The target is a DNA-binding MarR family transcriptional regulator from Catenuloplanes.

Target sequence: MTEKTGEPASDAQILGRVASALRRADLAMLAVKERPLRKLGTSGSLYAVLVNLHVKPGQTAAELARVVGVTPQAIQPLVSKLVERGWVERRSHARHAGIQELHLTDEGLRETGRADRVMAHLDDHLRTSLGPADYDRLADLLGRVVDHLADWSPPADA

Starting minibinder: MEEFLDALRSGNEAAFNQEAYDVMMDFFDENGDEESLDEALELFGKAIRVYAREEGKEELRRLAERIEELYERVQREAENQ

This is the structural model for those sequences.
């Protein structure tokens, strides 16, 4: 089969790409984690904010947007919801009065722990289902994908 | 909602980005009761799994119709409060 000008690759070629597999795996994870997280009053996106503030307290909303992978506009309602619930608090930056740092409250830390137990259980399921060796290899390969993408440049075409 | 449903019907990945999903689920969480939220979680979960397993656009269209019906029901109930 010769290549056709302007046509995309075949279905099998596209579906066999790592990028397609990663997207589908991510969507499958979303599909299973949302119900238990929402029953706890959180969500995948709220959990991502909470766990990142646990790991590195004092981040700004802009820093969280970058780490969580959402737009600056999308992070604001997430932060506002967590502040309204008393799980996150804003503190003024010691050197820059116009900058607010975000921190977990004691209640926020407890609620992050409850949500994290759900996510840890999901992770244990993956580790058991794949087996520890394949699980560790997958994590290593994903890390290497991230590292090698820094060297990619788009093709020079019109 | 209409843009989301159109993307879902077409199998467009835009329907499955985290931001759009959060907006839709927040609507059901804030305006529906526990049963409505459970139904939304089930329908959206099925739609995601259909897309993730590449089971075809006809099933996605059917799920989009069920999601639209649920959305309209919850919206009417919220307006009657």
């Amino acid at each position: 089969m010769t290549e056709k000008t302007g046509e995309p690759a075949s279905d099998a070629q596209i579906l066999g790409r790592v990028a397609s597999a990663l997207r589908r795996a991510d969507l499958a994870m979303l599909a299973v984690k949302e119900r238990p997280l929402r029953k706890l009053g959180t969500s995948g996106s709220l959990y991502a904010v909470l766990v990142n503030l646990h790991v590195k307290p004092g981040q700004t909303a802009a820093e969280l947007a970058r780490v969580v992978g959402v737009t600056p506009q999308a992070i604001q309602p997430l932060v506002s919801k967590l502040v309204e619930r008393g799980w996150v608090e804003r503190r003024s930056h010691a050197r820059h009065a116009g900058i607010q740092e975000l921190h977990l409250t004691d209640e926020g830390l407890r609620e992050t722990g409850r949500a994290d137990r759900v996510m840890a259980h999901l992770d244990d399921h993956l580790r058991t289902s794949l087996g520890p060796a394949d699980y560790d290899r997958l994590a290593d390969l994903l890390g290497r994908v991230v590292d090698h993408l820094a060297d990619w440049s788009p093709p020079a075409d019109a | 909602m209409e843009e989301f449903l159109d993307a879902l019907r077409s199998g467009n990945e835009a329907a499955f980005n985290q931001e759009a999903y959060d907006v839709m689920m927040d609507f059901f969480d804030e305006n529906g009761d526990e049963e409505s939220l459970d139904e939304a979680l089930e329908l959206f979960g099925k739609a995601i799994r259909v897309y993730a397993r590449e089971e075809g656009k006809e099933e996605l269209r059917r799920l989009a119709e069920r999601i639209e019906e649920l959305y309209e029901r919850v919206q009417r109930e919220a307006e009657n409060q």

All structures and binding effects here, however plausible, are computed rather than measured.

Problem: Binder L41 rests against target E34, R35 and R38, and binder G45 grazes target A31. Is binding preserved with L41I and G45R?

Solution: No, predicted binding is reduced, and the starting design remains the current lead. The variant has no reliable pose, so contacts cannot explain why.

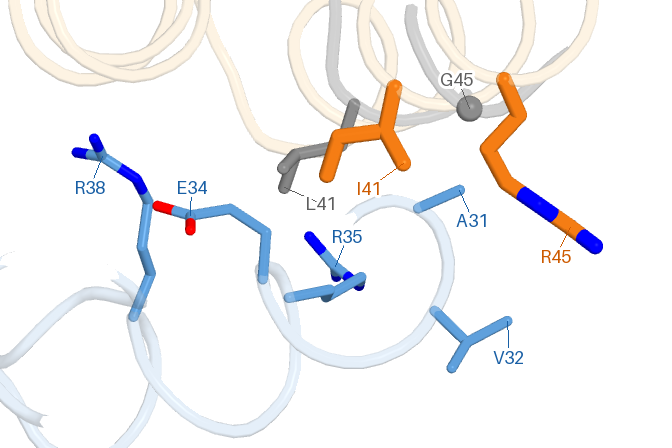
L41I and G45R near target A31, R35 and R38, with old side chains gray, new ones orange and target residues blue. Throughout, dashed lines are the polar contacts of just the one model drawn; the discussion ignores those that don't recur across predictions.

Problem: Binder D38 forms salt bridges with target R35 and K39, while binder A52 brushes target R24 and L27. How do D38H and A52E change predicted affinity?

Solution: It falls. The new contacts are uncertain, but removing an acid from beside basic residues may contribute.

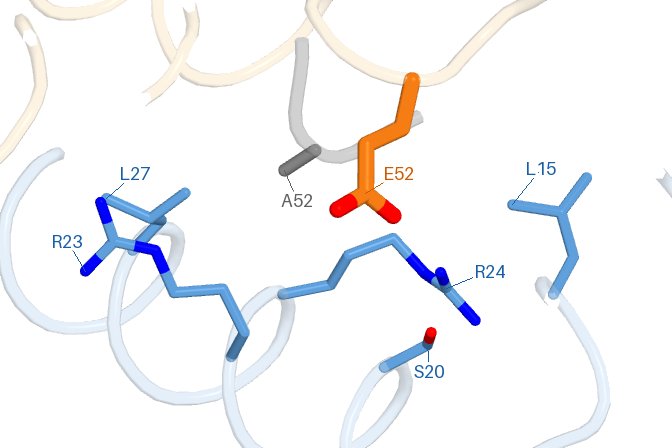
A52E, overlaid on the lead's pose, near target R24 and L27.

Problem: Binder E19 touches target A74, Y21 touches target L30 and E34, and I48 touches target L27, L30 and A31. The binder's own E34 has no lasting contact. Are E19N, Y21H, E34A and I48T a good idea?

Solution: A bad idea, as predicted binding drops. No clear pose emerges, though histidine and threonine may cover the nonpolar patch less well.

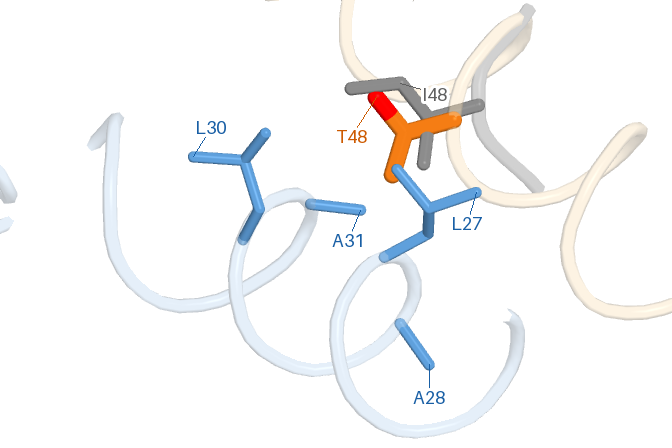
I48T, overlaid on the lead's pose, near target L27, L30 and A31.

Problem: Binder D22 bonds with target R38 and S45, close to target E34, and D38 pairs with target R35 and K39. Binder G45 grazes target A31, and Y51 meets target L27. Are D22A, D38Q, G45M and Y51K likely to harm binding?

Solution: Yes, they are predicted to be harmful. The binder's placement is unclear, but forfeited salt bridges are one possible cause.

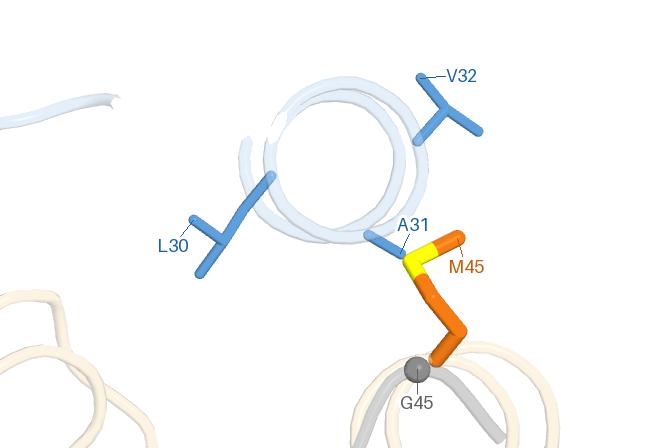
G45M, overlaid on the lead's pose, near target A31.

Problem: Binder M25 lies against target R38, and G45 skims target A31. Do M25F and G45R leave the target more firmly bound?

Solution: No, less firmly in the prediction. Without a dependable pose, the cause stays open.

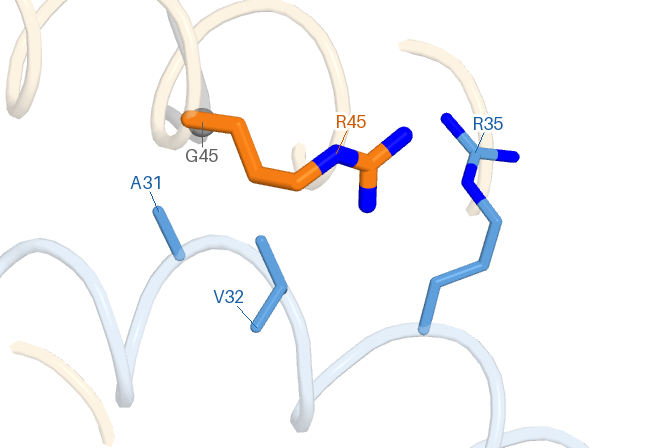
G45R, overlaid on the lead's pose, near target A31, V32 and R35.

Problem: Binder E30 has no stable contact, while E54 touches target L15 and forms a salt bridge with target R24. Is binding preserved with E30Y and E54F?

Solution: No, modelled binding is reduced. The pose is too uncertain to show what either ring does.

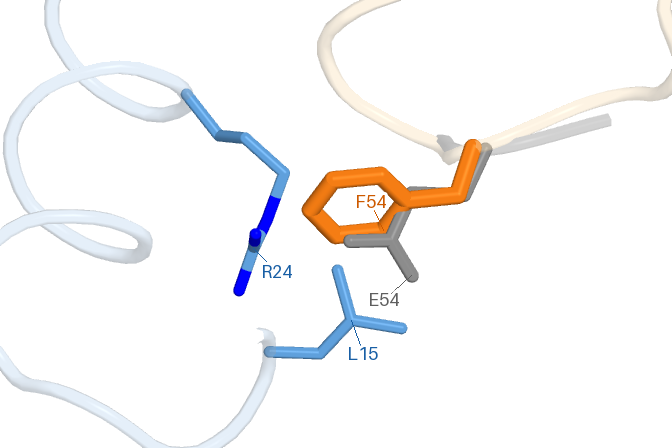
E54F, overlaid on the lead's pose, near target L15 and R24.

Problem: Binder D26 pairs with target R38 and K81, D38 with target R35 and K39, and E42 with target R35. Binder D29 just reaches target R38. What happens to predicted affinity with D26E, D29S, D38L and E42D?

Solution: It falls, so the starting design still leads. The new contacts are unresolved, but fewer acids may suit this basic surface poorly.

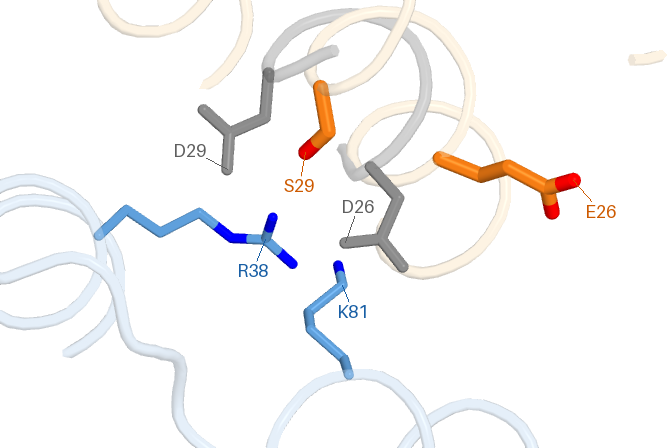
D26E and D29S, overlaid on the lead's pose, near target R38 and K81.

Problem: Binder R49 brushes target A31, and binder R76 makes no lasting contact. Are R49L and R76A a good idea?

Solution: A good idea, as predicted affinity rises, and this design becomes the current lead. Binder L49 settles against target A28 and A31, while A76 stays out of contact. Binder Q18 gains a hydrogen bond to target E34, and E19 leaves target A74. Leucine probably suits the nonpolar alanines better, although neither substitution is tested alone.

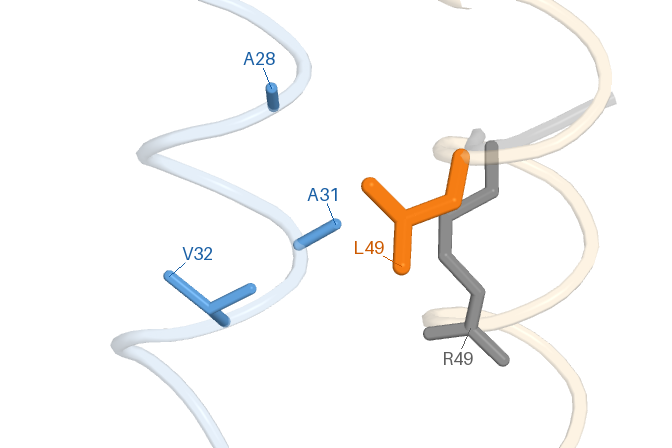
R49L near target A28, A31 and V32.

Problem: Binder E13 makes a salt bridge and a backbone hydrogen bond with target R23, and Q18 hydrogen-bonds to target E34. Are E13R and Q18E likely to harm binding?

Solution: Yes, harm is predicted. Binder R13 keeps the backbone bond but loses the bridge and sits near target R24. Binder E18 touches target L30 and bonds to target S45, but lies close to target E34. Like charges probably repel at both sites.

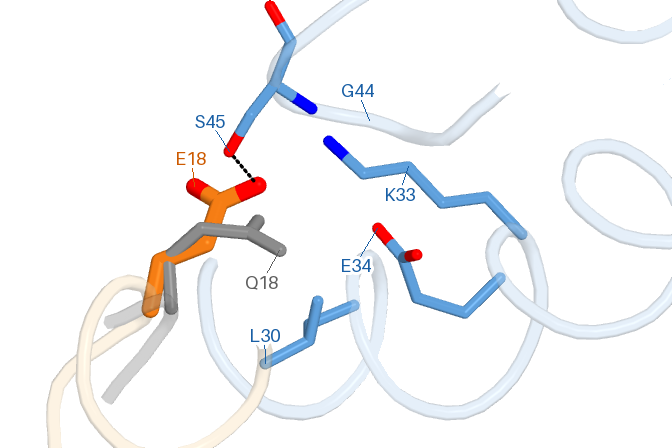
Q18E near target L30, E34 and S45.

Problem: Binder F44 has no regular target contact, while E54 touches target L15 and pairs with target R24. Do F44L and E54L hold the target more firmly?

Solution: Yes, more firmly as modelled, and both are carried forward. Binder L54 lies against target R24, L44 makes no steady contact, and D38 loses its bridge to target K39. Packing along the arginine's nonpolar stem may compensate for lost salt bridges, or L44 may help internally.

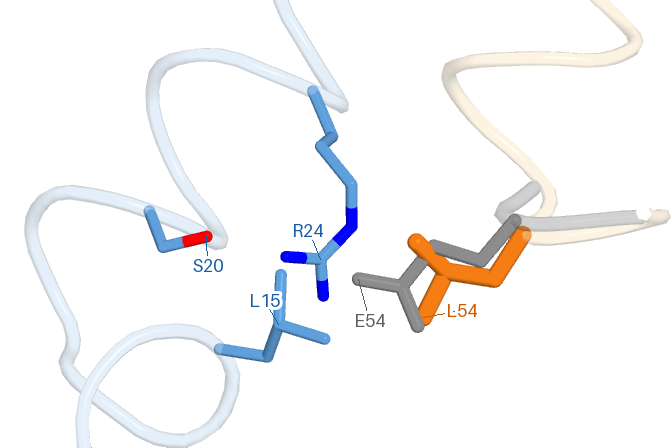
E54L near target L15 and R24.

Problem: Binder D29 now has no stable contact, L41 meets target R35 and R38, E42 grazes target R35, and G45 grazes target A31. Is binding preserved with D29E, L41F, E42D and G45R?

Solution: Predicted binding is preserved and improved, making this the current lead. Binder E29 forms a salt bridge with target R38, F41 lies against target R35 and R38, and R45 rests on target A31. Binder D42 is disengaged, D26 loses target K81, and I48 loses target L30. Larger side chains at 29, 41 and 45 plausibly reach the target better. G45R also appears in earlier losing designs, so its context may matter.

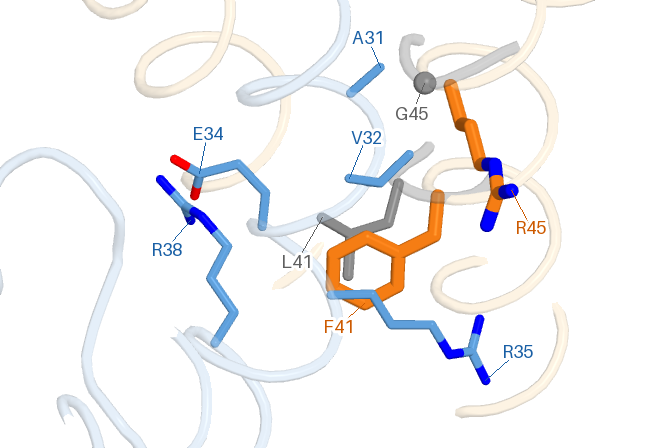
L41F and G45R near target A31, R35 and R38.

Problem: Binder L37 and Q75 make no lasting target contact. How do L37I and Q75K change predicted affinity?

Solution: It falls, and the lead stands. Neither new residue engages the target, so contacts do not explain the loss.

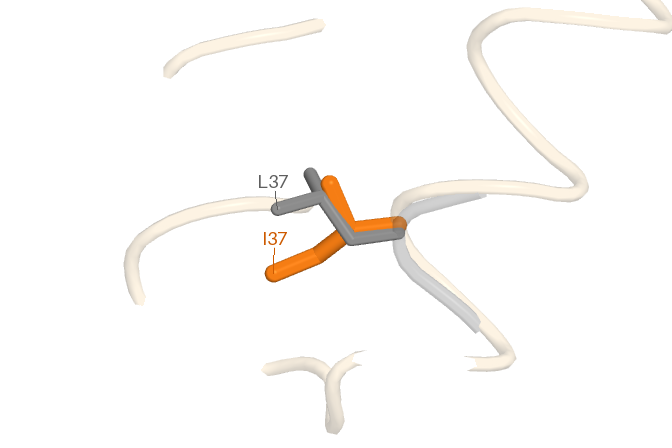
L37I, with no target residue close enough to draw.

Problem: Binder F41 touches target R35 and R38, and R45 touches target A31. Are the reversions F41L and R45G a good idea?

Solution: A bad idea, as computed binding drops. Binder L41 keeps only target R35, G45 hardly reaches target A31, and D26 loses its bridge to target R38. Binder D38 gains a backbone hydrogen bond to target R35, and L49 reaches target V32, but these apparently cannot make up for the smaller side chains.

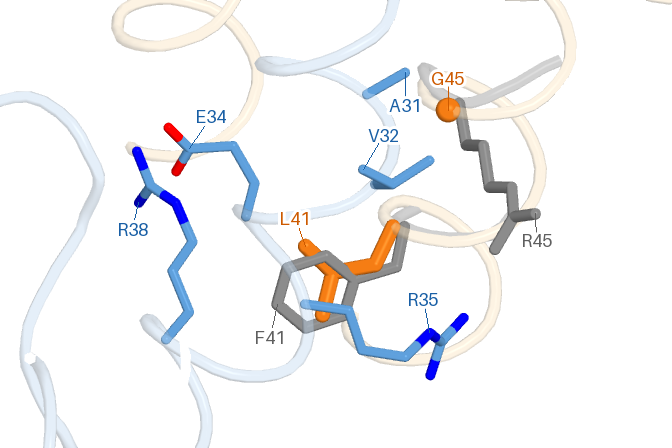
F41L and R45G near target A31, R35 and R38.

Problem: Binder N17 skims target L27 and L30, and binder S36 has no stable contact. Are N17S and S36A likely to harm binding?

Solution: No, they are predicted to be neutral, and the lead is unchanged. Binder S17 skims the same leucines and A36 stays uninvolved, suggesting that little is at stake.

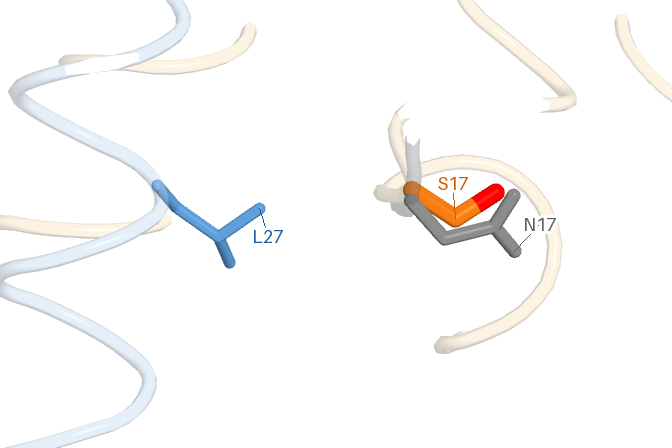
N17S near target L27.

Problem: Binder N17 grazes target L27 and L30, Y21 meets target L30 and E34, R45 meets target A31, and L54 now meets target L15 and R24. Do N17S, Y21F, R45K and L54G hold the target more firmly?

Solution: No, far less firmly in the prediction. Binder G54 loses both contacts, and F21 loses target L30. Binder K45 keeps target A31, S17 remains marginal, and F41 adds target E34. Lost packing at 54 or 21 is the likeliest cause.

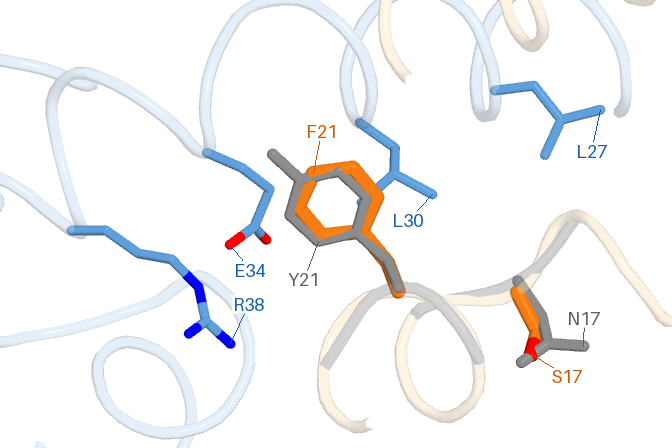
Y21F and N17S near target L27, L30 and E34.

Problem: Binder E29 pairs with target R38, F41 touches target R35 and R38, R45 touches target A31, and L54 touches target L15 and R24. Is binding preserved with E29D, F41L, R45G and L54G?

Solution: No, predicted binding is greatly reduced. Binder D29 and G54 disengage, and G45 only brushes target A31, though L41 retains both arginines. The drop exceeds that from F41L and R45G alone, which implicates E29D, L54G or both.

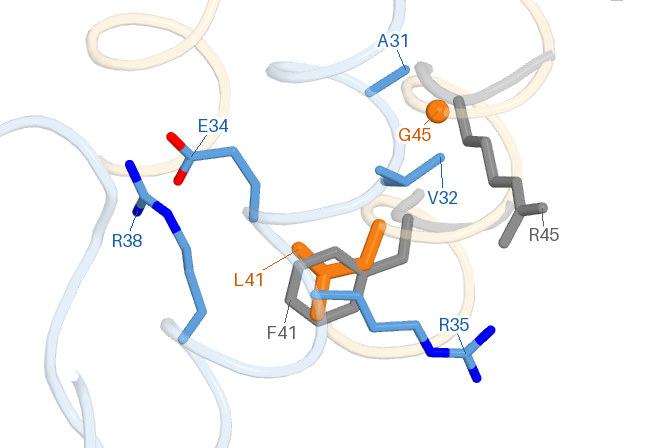
F41L and R45G beside target A31, E34, R35 and R38.

Problem: Binder Q18 touches target L30 and hydrogen-bonds to target E34. Binder E29 and D38 pair with target R38 and R35 respectively, and L49 covers target A28 and A31. What happens to predicted affinity with Q18L, E29Y, D38N and L49F?

Solution: It falls sharply. Binder L18 and N38 make only glancing contacts, and Y29 rests on target R38 without a charge. The lost polar bonds probably outweigh the gains, which include binder F49 reaching target V32 and D42 pairing with target R35.

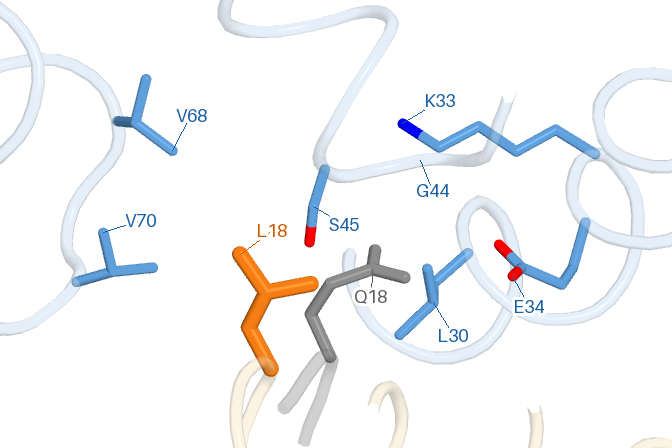
Q18L near target L30, E34, S45, V68 and V70.

Problem: Binder Q18 touches target L30 and bonds to target E34. Binder D22, also near that acid, forms a salt bridge with target R38 and a hydrogen bond with target S45. Are Q18E and D22V a good idea?

Solution: A bad idea, as modelled binding drops steeply. Binder E18 keeps only target L30, V22 scarcely reaches target R38, and F41 loses that arginine. Dismantling this polar network is the probable cost.

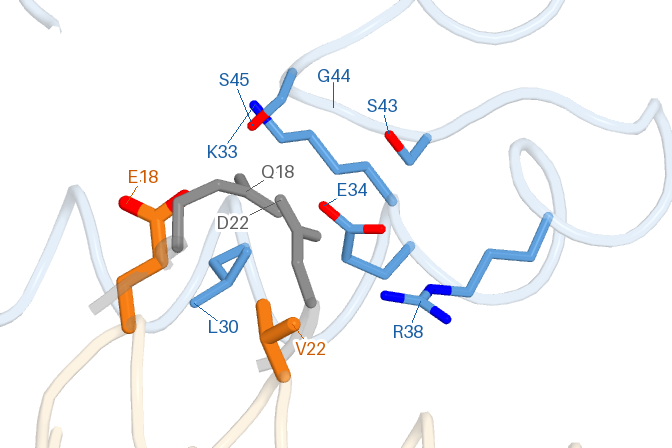
Q18E and D22V near target L30, E34, R38 and S45.

The best design overall carries D29E, L41F, E42D, F44L, G45R, R49L, E54L and R76A. It has a confidently modelled interface and is predicted to bind far better than the start.

Final sequence: MEEFLDALRSGNEAAFNQEAYDVMMDFFEENGDEESLDEAFDLLRKAILVYARLEGKEELRRLAERIEELYERVQAEAENQ

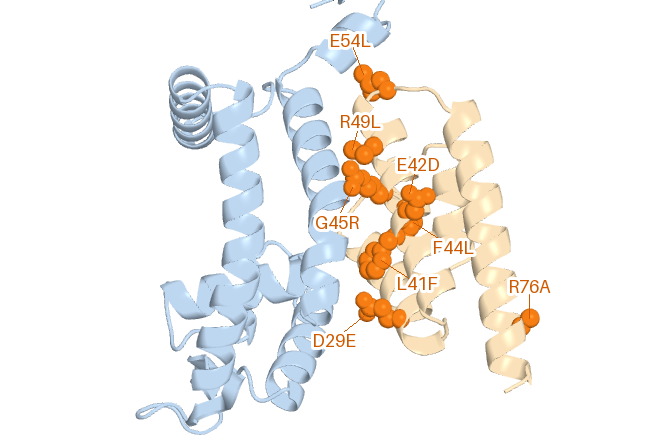
The final complex, with the target pale blue, the binder pale orange and side chains that differ from the start as orange spheres.

The predictions favor a binder that combines nonpolar packing with well-placed acids. Binder F16, Y21, I48, L49 and Y51 cover the target's L27, A28, L30 and A31 with aliphatic or aromatic side chains. Binder A52 and L54 meet target R24, with L54 also reaching target L15. Bulky F41 and long R45, favored as a pair, lie against target R35, R38 and A31.

Acids are favored at binder 22, 26 and 29 around target R38, at 38 facing target R35, and at 13 facing target R23. Binder 18 appears to need a neutral hydrogen-bond donor for target E34. Because the substitutions come in groups, these individual preferences are inferences. The predictions argue against stripping away those acids, adding like charges beside target R24 or E34, and shrinking binder 45 or 54 to glycine.